The target was a putative toxin-antitoxin system toxin component of the PIN family, from an archaeon.

Target sequence: MKVVLDTNVLISAFLWSGKPAEVMRQVEVGRVKMYLSQDILEEIEVVLEKDKLKTPIAASGQSVRLVMNKIYSMAHVVSPTAKTSRVKEDPDDDKFLDCAVECKADYIVSGDRHLLKLEEYQRIKIITASQFLKLIKG

Starting nanobody, numbered sequentially along the chain: EVQLVESGGGLVQPGGSLRLSCAASGYTFSDYIYGWYRQAPGKGREFVAAINDGDRTAYADSVKGRFTISRDNSKNTVYLQMNSLRAEDTAVYYCAADGPLELDLVYWGQGTQVTVSS

The two are predicted to dock like this:
């Protein structure tokens, strides 16, 4: 089973203990294969360096470097050959679609309202972390 | 919408104690990471303490061993117990809340004044 996580779900998985963290545990045990692109990795690092994440990072006992190293060790990195210009009101979302198409993902796991509104893109289902966990547990 | 209300500030002598409270409303309290920050006159905002949604804590070096952050999920309240207060602890203390998935939003309280003076 192949998935692409949006940046907020992925970062939340390392810094909070809720549903995103449960999805990441399924990646760790090998039930789920997580795919990323270089564009997504760059966004993750930019977001992790923001001042507003200093409290979550401090409370976790981690560093930006440690979190990035964990992500690199767990992810399959792909290089999408085409760029989508599908969503004009949120072009930052196109990178997740591009990555998911390249790796032929089964799911995009997101909390982003604009991605979730699509429901599906080229047979790739777009769902929340809670919906994904319910699906794989039962 | 998240709302945070701090209380418990005041005037205290060096070596004294205060307990700050941060009452939270408008969201699922237990899912958030909380922090205390402080700002002295003419200085930038400084990290004091944090507690995550698994009750792991972190402290600035300047307050380790003197301050304790805690949370009570039944009262939707975060606390900062401040012991052995020093003049350099004088500041406005702010509560901050960070939720999962909304990584570009931090919620702040209005602040409560702590003054350590003879």
């Amino acid at each position: 089973m192949k998935v692409v996580l949006d940046t907020n779900v992925l970062i939340s998985a390392f810094l909070w203990s809720g549903k995103p963290a449960e999805v990441m545990r399924q990646v760790e045990v090998g039930r789920v294969k997580m795919y990323l692109s270089q564009d997504i990795l760059e966004e993750i690092e930019v977001v992790l360096e923001k001042d507003k994440l200093k409290t979550p990072i401090a409370a976790s006992g981690q560093s930006v470097r440690l979190v990035m190293n964990k992500i690199y060790s767990m992810a399959h990195v792909v290089s999408p050959t085409a760029k989508t210009s599908r969503v004009k009101e949120d072009p930052d979302d196109d990178k997740f679609l591009d990555c998911a198409v390249e790796c032929k993902a089964d799911y995009i796991v997101s909390g982003d309202r604009h991605l979730l509104k699509l429901e599906e893109y080229q047979r790739i289902k777009i769902i929340t972390a809670s919906q994904f966990l319910k699906l794989i547990k039962g | 919408e998240v709302q945070l209300v701090e209380s418990g500030g005041g005037l205290v002598q060096p070596g004294g104690s205060l307990r700050l409270s941060c009452a939270a409303s408008g969201y699922t309290f237990s899912d958030y990471i909380y922090g205390w920050y402080r700002q002295a006159p003419g200085k930038g905002r400084e990290f004091v303490a944090a507690i995550n949604d698994g009750d792991r804590t972190a402290y600035a070096d300047s307050v380790k061993g003197r301050f304790t952050i805690s949370r009570d999920n039944s009262k939707n309240t975060v606390y900062l117990q401040m012991n052995s207060l020093r003049a350099e602890d004088t500041a406005v203390y702010y509560c901050a809340a960070d939720g999962p998935l909304e990584l570009d939003l931090v919620y702040w309280g209005q602040g409560t004044q702590v003054t350590v003076s003879s």

The structures and binding effects described here are model predictions, and experiments might show otherwise.

## Trial 1: D53S + P100R

The binder's D53, in CDR2, lay against the target's W16 and S17 and hydrogen-bonded to S17, including its backbone. P100, in CDR3, also rested on W16. With D53S + P100R, predicted binding was much weaker, and no reliable pose emerged. Two contacts with the same target loop had changed at once, so neither mutation could be blamed alone.

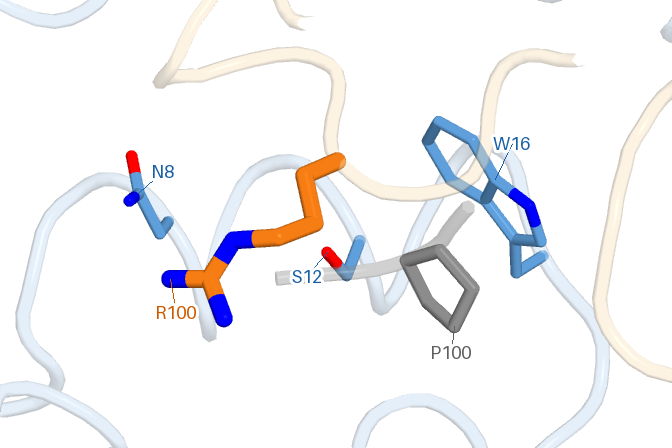
P100R near target N8, S12 and W16, with the variant laid onto the parent's pose; close-ups show old side chains in gray, new ones in orange and target residues in blue. Throughout, dashed lines are the polar contacts of just the one model drawn; the text follows the consensus of the predictions, so the two can differ.

## Trial 2: A58R

A58R replaced a CDR2 alanine that touched a target alanine, coincidentally also numbered 58. Predicted binding was sharply reduced, and the complex could not be modelled with confidence. Two alanines meet at close range, probably leaving little room for a long, charged arginine.

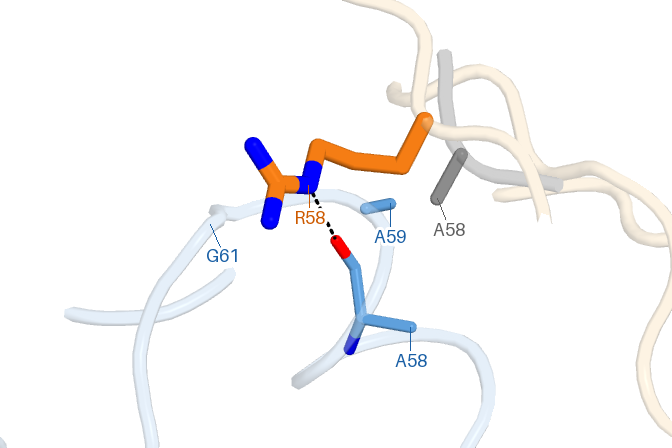
A58R beside target A58, A59 and G61.

## Trial 3: P100L

P100L exchanged the binder's proline on target W16 for another nonpolar residue. This variant was predicted to bind far more weakly and had no dependable pose. Hydrophobicity alone did not seem to be enough. Proline also restricts the backbone, and may have held CDR3 in a shape that fitted the tryptophan.

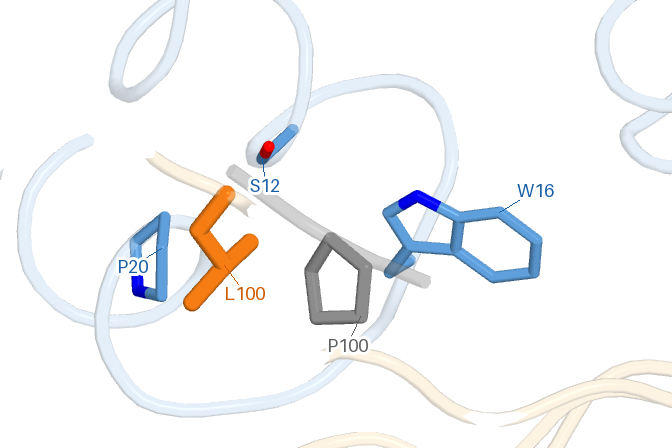
P100L with target S12, W16 and P20.

## Trial 4: P100T

P100T put a small, branched, polar residue at the same contact with target W16. Predicted binding was again much weaker, with the binder's placement uncertain. Since both leucine and threonine fared poorly, the likely cause was the loss of proline's compact, rigid ring.

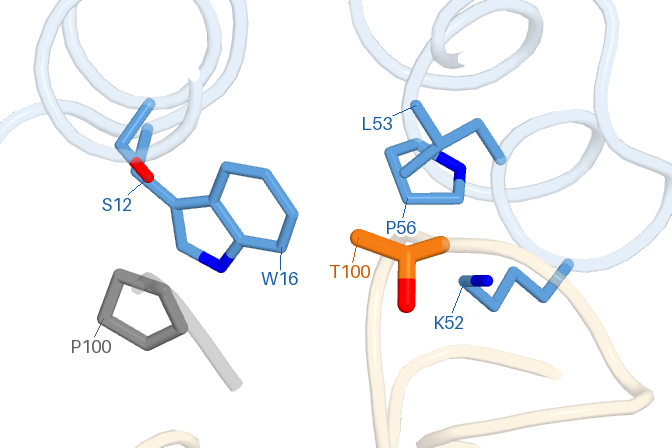
P100T laid onto the parent's pose, with target S12, W16, K52, L53 and P56.

## Trial 5: D53K

D53K reversed the charge of the binder residue that touched target W16 and hydrogen-bonded to S17. It was predicted to diminish binding greatly, and left no trustworthy pose. Aspartate accepts hydrogen bonds at short reach, whereas lysine's longer side chain can only donate them, so the link to S17 was probably lost.

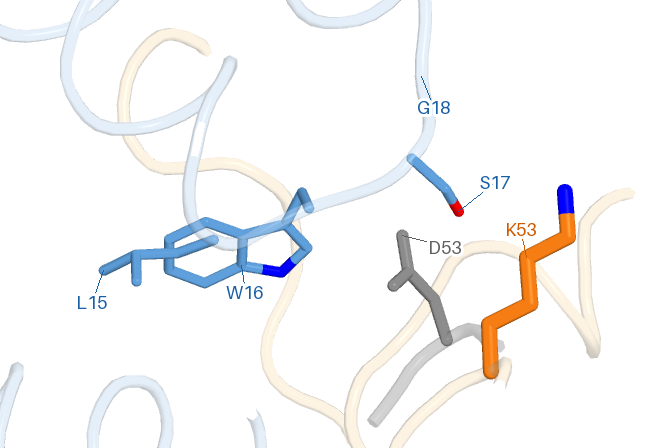
D53K next to target L15, W16, S17 and G18.

## Trial 6: A50V

The binder's A50, in CDR2, only grazed target T55 and A59. After A50V, predicted binding was essentially unchanged.

Valine packed against both residues, and the binder's F47 gained contact with T55. However, binder D98 traded its packing on P56 for packing on W16, and V106 lost touch with target K52. The gains and losses may have cancelled out. The starting design remained the parent sequence.

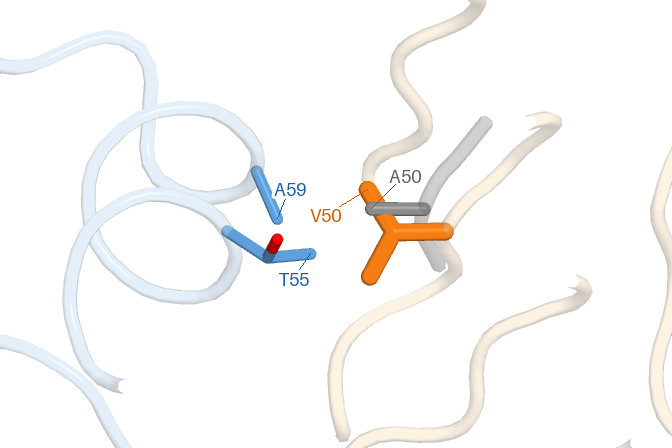
A50V facing target T55 and A59.

## Trial 7: D104W

D104W placed a large aromatic ring in CDR3, where the aspartate had made slight contact with target K52. Predicted binding was reduced, and the pose became unreliable. The negative charge may have complemented that lysine, or tryptophan may have been too bulky for the loop.

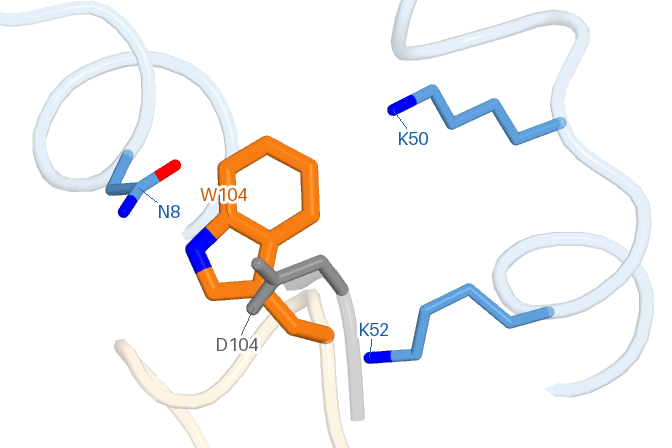
D104W near target N8, K50 and K52.

## Trial 8: D98T

In CDR3, the binder's D98 touched target P56 and made a backbone hydrogen bond with W16. D98T was predicted to boost binding greatly, and the variant became the parent sequence.

Threonine packed against both W16 and P56, although the hydrogen bond no longer appeared. Burying a carboxylate between two largely nonpolar rings is costly because it must shed water. A neutral residue with a methyl group probably suited that space better.

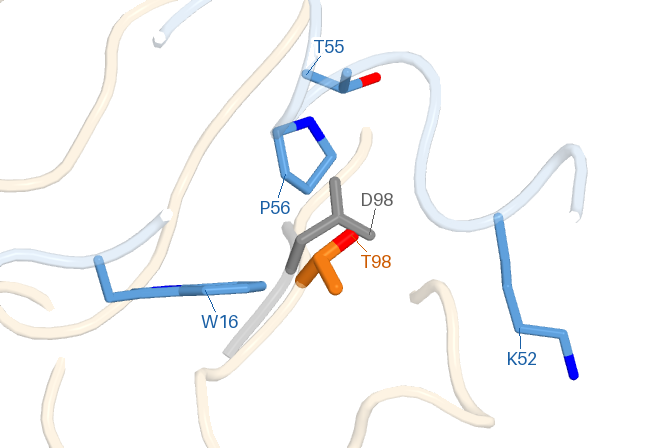
D98T among target W16, K52, T55 and P56.

## Trial 9: G35L + I51L

G35L + I51L altered two binder residues with only marginal contacts, G35 with target T55 and I51 with A59. Compared with the new parent, predicted binding was far weaker, and no convincing pose was found. Leucine at 35 might have crowded T55, or the change at 51 might have disturbed the support for CDR2. The trial could not separate these possibilities.

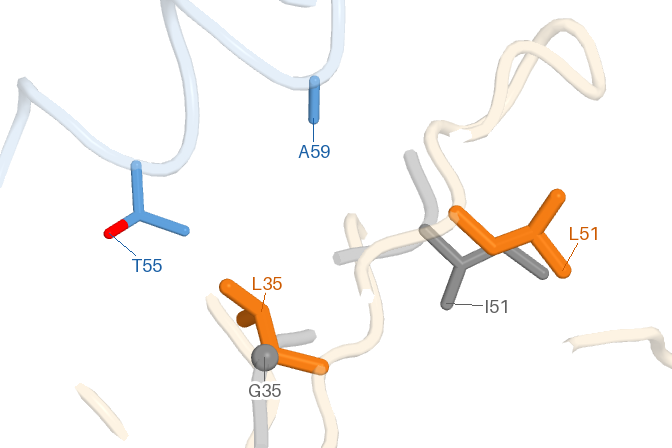
G35L + I51L with target T55 and A59.

## Trial 10: I33G + G54P

The binder's I33, in CDR1, nestled against target W16, T55 and P56, while G54, in CDR2, brushed S17. The I33G + G54P variant was predicted to bind much more weakly, with no clear placement on the target. Glycine removed a central hydrophobic side chain, and proline may have distorted the turn next to binder D53. Either could have accounted for the loss.

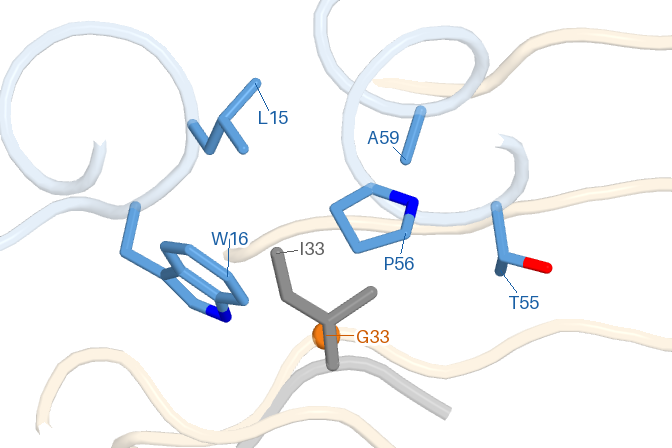
I33G with target L15, W16, T55, P56 and A59.

## Trial 11: N52D

N52D added a negative charge, with little change in shape, to a CDR2 residue that lightly touched target L15 and A59. Predicted binding was weaker. The aspartate kept only a faint contact with A59, and the binder's R56 stopped packing on that alanine. A charge may have been unwelcome beside these nonpolar residues, or it may have drawn R56 away.

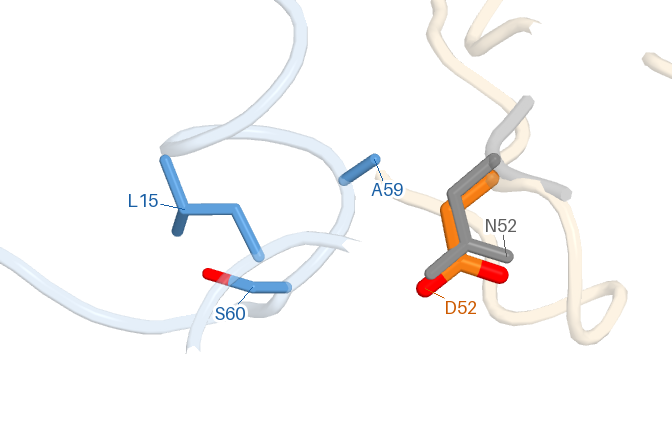
N52D near target L15, A59 and S60.

## Trial 12: D31E + G99A

D31E + G99A lengthened two binder residues near target W16. D31, in CDR1, made a backbone hydrogen bond with it, and G99, in CDR3, just reached it. Predicted binding improved, and both mutations were carried into the parent sequence.

E31 kept the hydrogen bond and A99 remained a light contact, so the contacts did not explain the gain. Alanine may have stiffened CDR3, but neither mutation was tested alone.

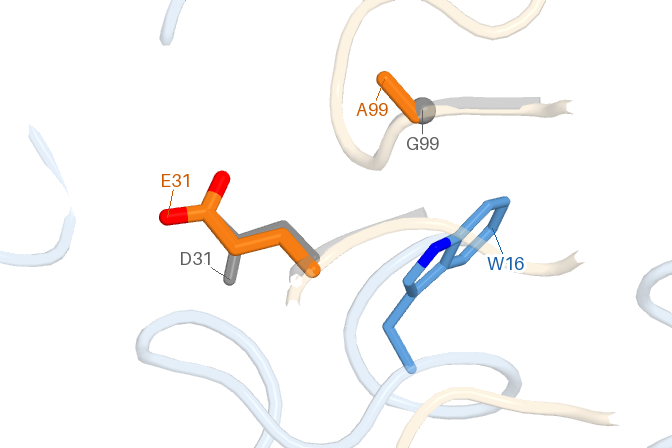
D31E + G99A around target W16.

## Trial 13: L105K

L105K changed a CDR3 leucine that had no consistent contact with the target. The variant was predicted to bind more tightly and became the parent sequence.

The lysine only skimmed target K52, and the binder's R56 lost a hydrogen bond to the backbone of S60, neither of which accounted for the improvement. Perhaps a polar residue was better suited to an exposed position, or paired with nearby acidic residues of the binder.

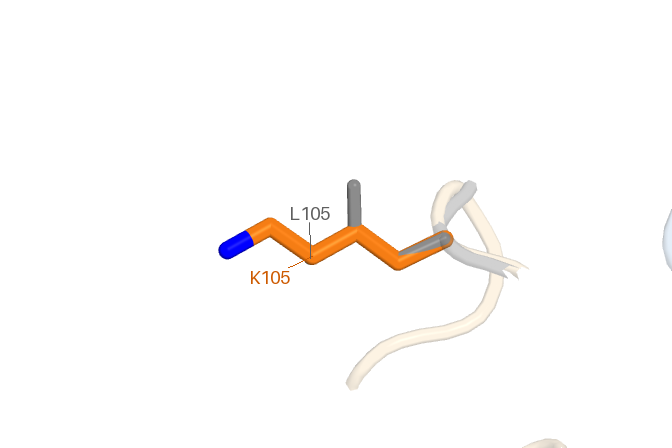
L105K, with no target residue close enough to be drawn.

## Trial 14: L101K

The binder's L101, in CDR3, packed against target V9 and P20 and formed backbone hydrogen bonds with N8 and S12. L101K was predicted to diminish binding.

Lysine retained only a slight contact with N8. Binder P100 gained a backbone hydrogen bond with S12, but D104 lost one with target K52. The nonpolar patch formed by V9 and P20 probably needed leucine, and without that anchor the loop appeared to shift.

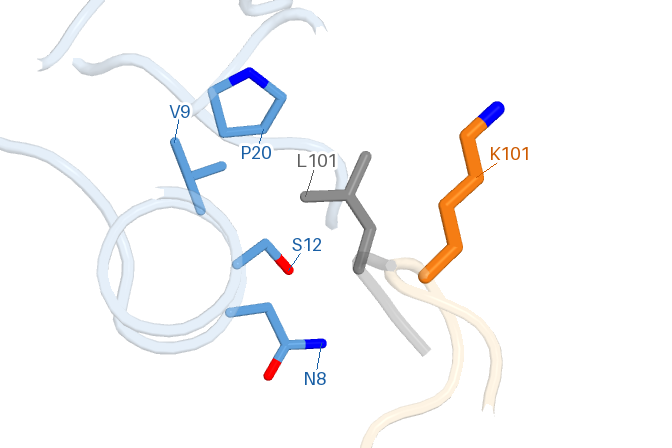
L101K with target N8, V9, S12 and P20.

## Trial 15: N52V + R56M

N52V + R56M made two CDR2 residues hydrophobic. N52 had been in light contact with target A59 and S60, and R56 had packed against both. Predicted binding was greatly reduced, and the pose was too uncertain to interpret. The blame could not be divided, although N52D had also fared poorly, hinting that asparagine helped shape this loop.

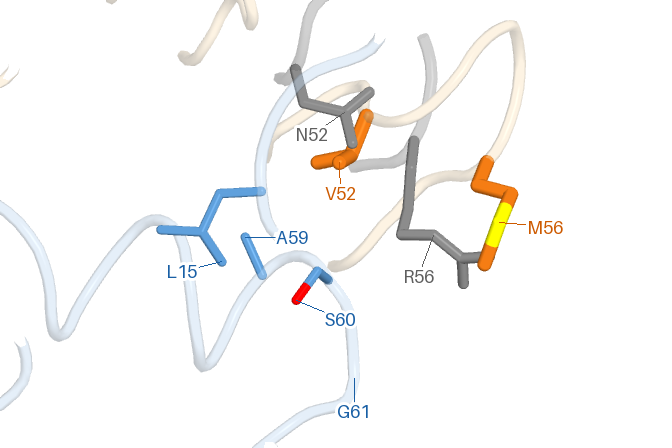
N52V + R56M beside target L15, A59, S60 and G61.

## The resulting design

The best design overall came from trial 13 and carried D31E + D98T + G99A + L105K. It had a confidently modelled interface and was predicted to bind far more tightly than the starting nanobody.

Final sequence: EVQLVESGGGLVQPGGSLRLSCAASGYTFSEYIYGWYRQAPGKGREFVAAINDGDRTAYADSVKGRFTISRDNSKNTVYLQMNSLRAEDTAVYYCAATAPLELDKVYWGQGTQVTVSS

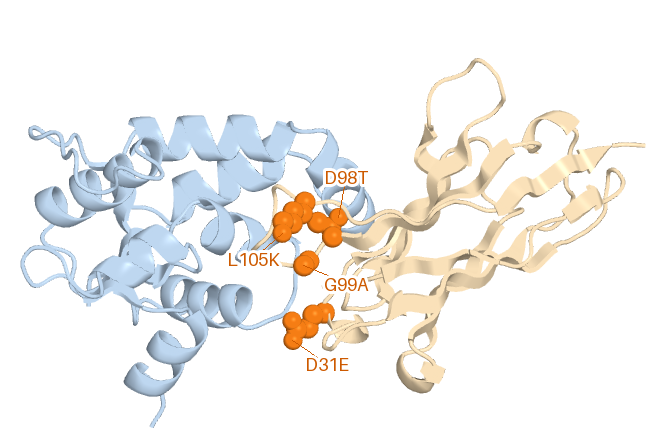
The final complex, with the target in pale blue, the binder in pale orange and the side chains that differ from the start as orange spheres.

## What this target wants

The predictions favored a binder that surrounded target W16 using all three CDRs. Binder I33, D53, T98, P100 and L103 packed against it, and E31 added a backbone hydrogen bond. The clearest gain came from a small, neutral threonine at 98, touching W16 and P56. Position 100 favored proline, and position 53 an aspartate able to hydrogen-bond to target S17.

Further along CDR3, the models preferred leucine at 101 for the target's V9 and P20. Binder L103 covered N8, I11 and L53, while D104 and V106 met target K52. Lysine was favored over leucine at peripheral position 105, and E31 and A99 were favored as a pair.

Along the target's helix from T55 to S60, binder Y37 supplied a hydrogen bond, and F47, A50, R56 and A58 provided packing. Alanine or valine served at 50, while the predictions favored keeping alanine at 58 and neutral asparagine at 52.

The changes to avoid, according to the predictions, were charged side chains at the nonpolar contacts of binder positions 58, 98 and 101, charge reversal at 53, a bulky ring at 104, and the loss of proline at 100.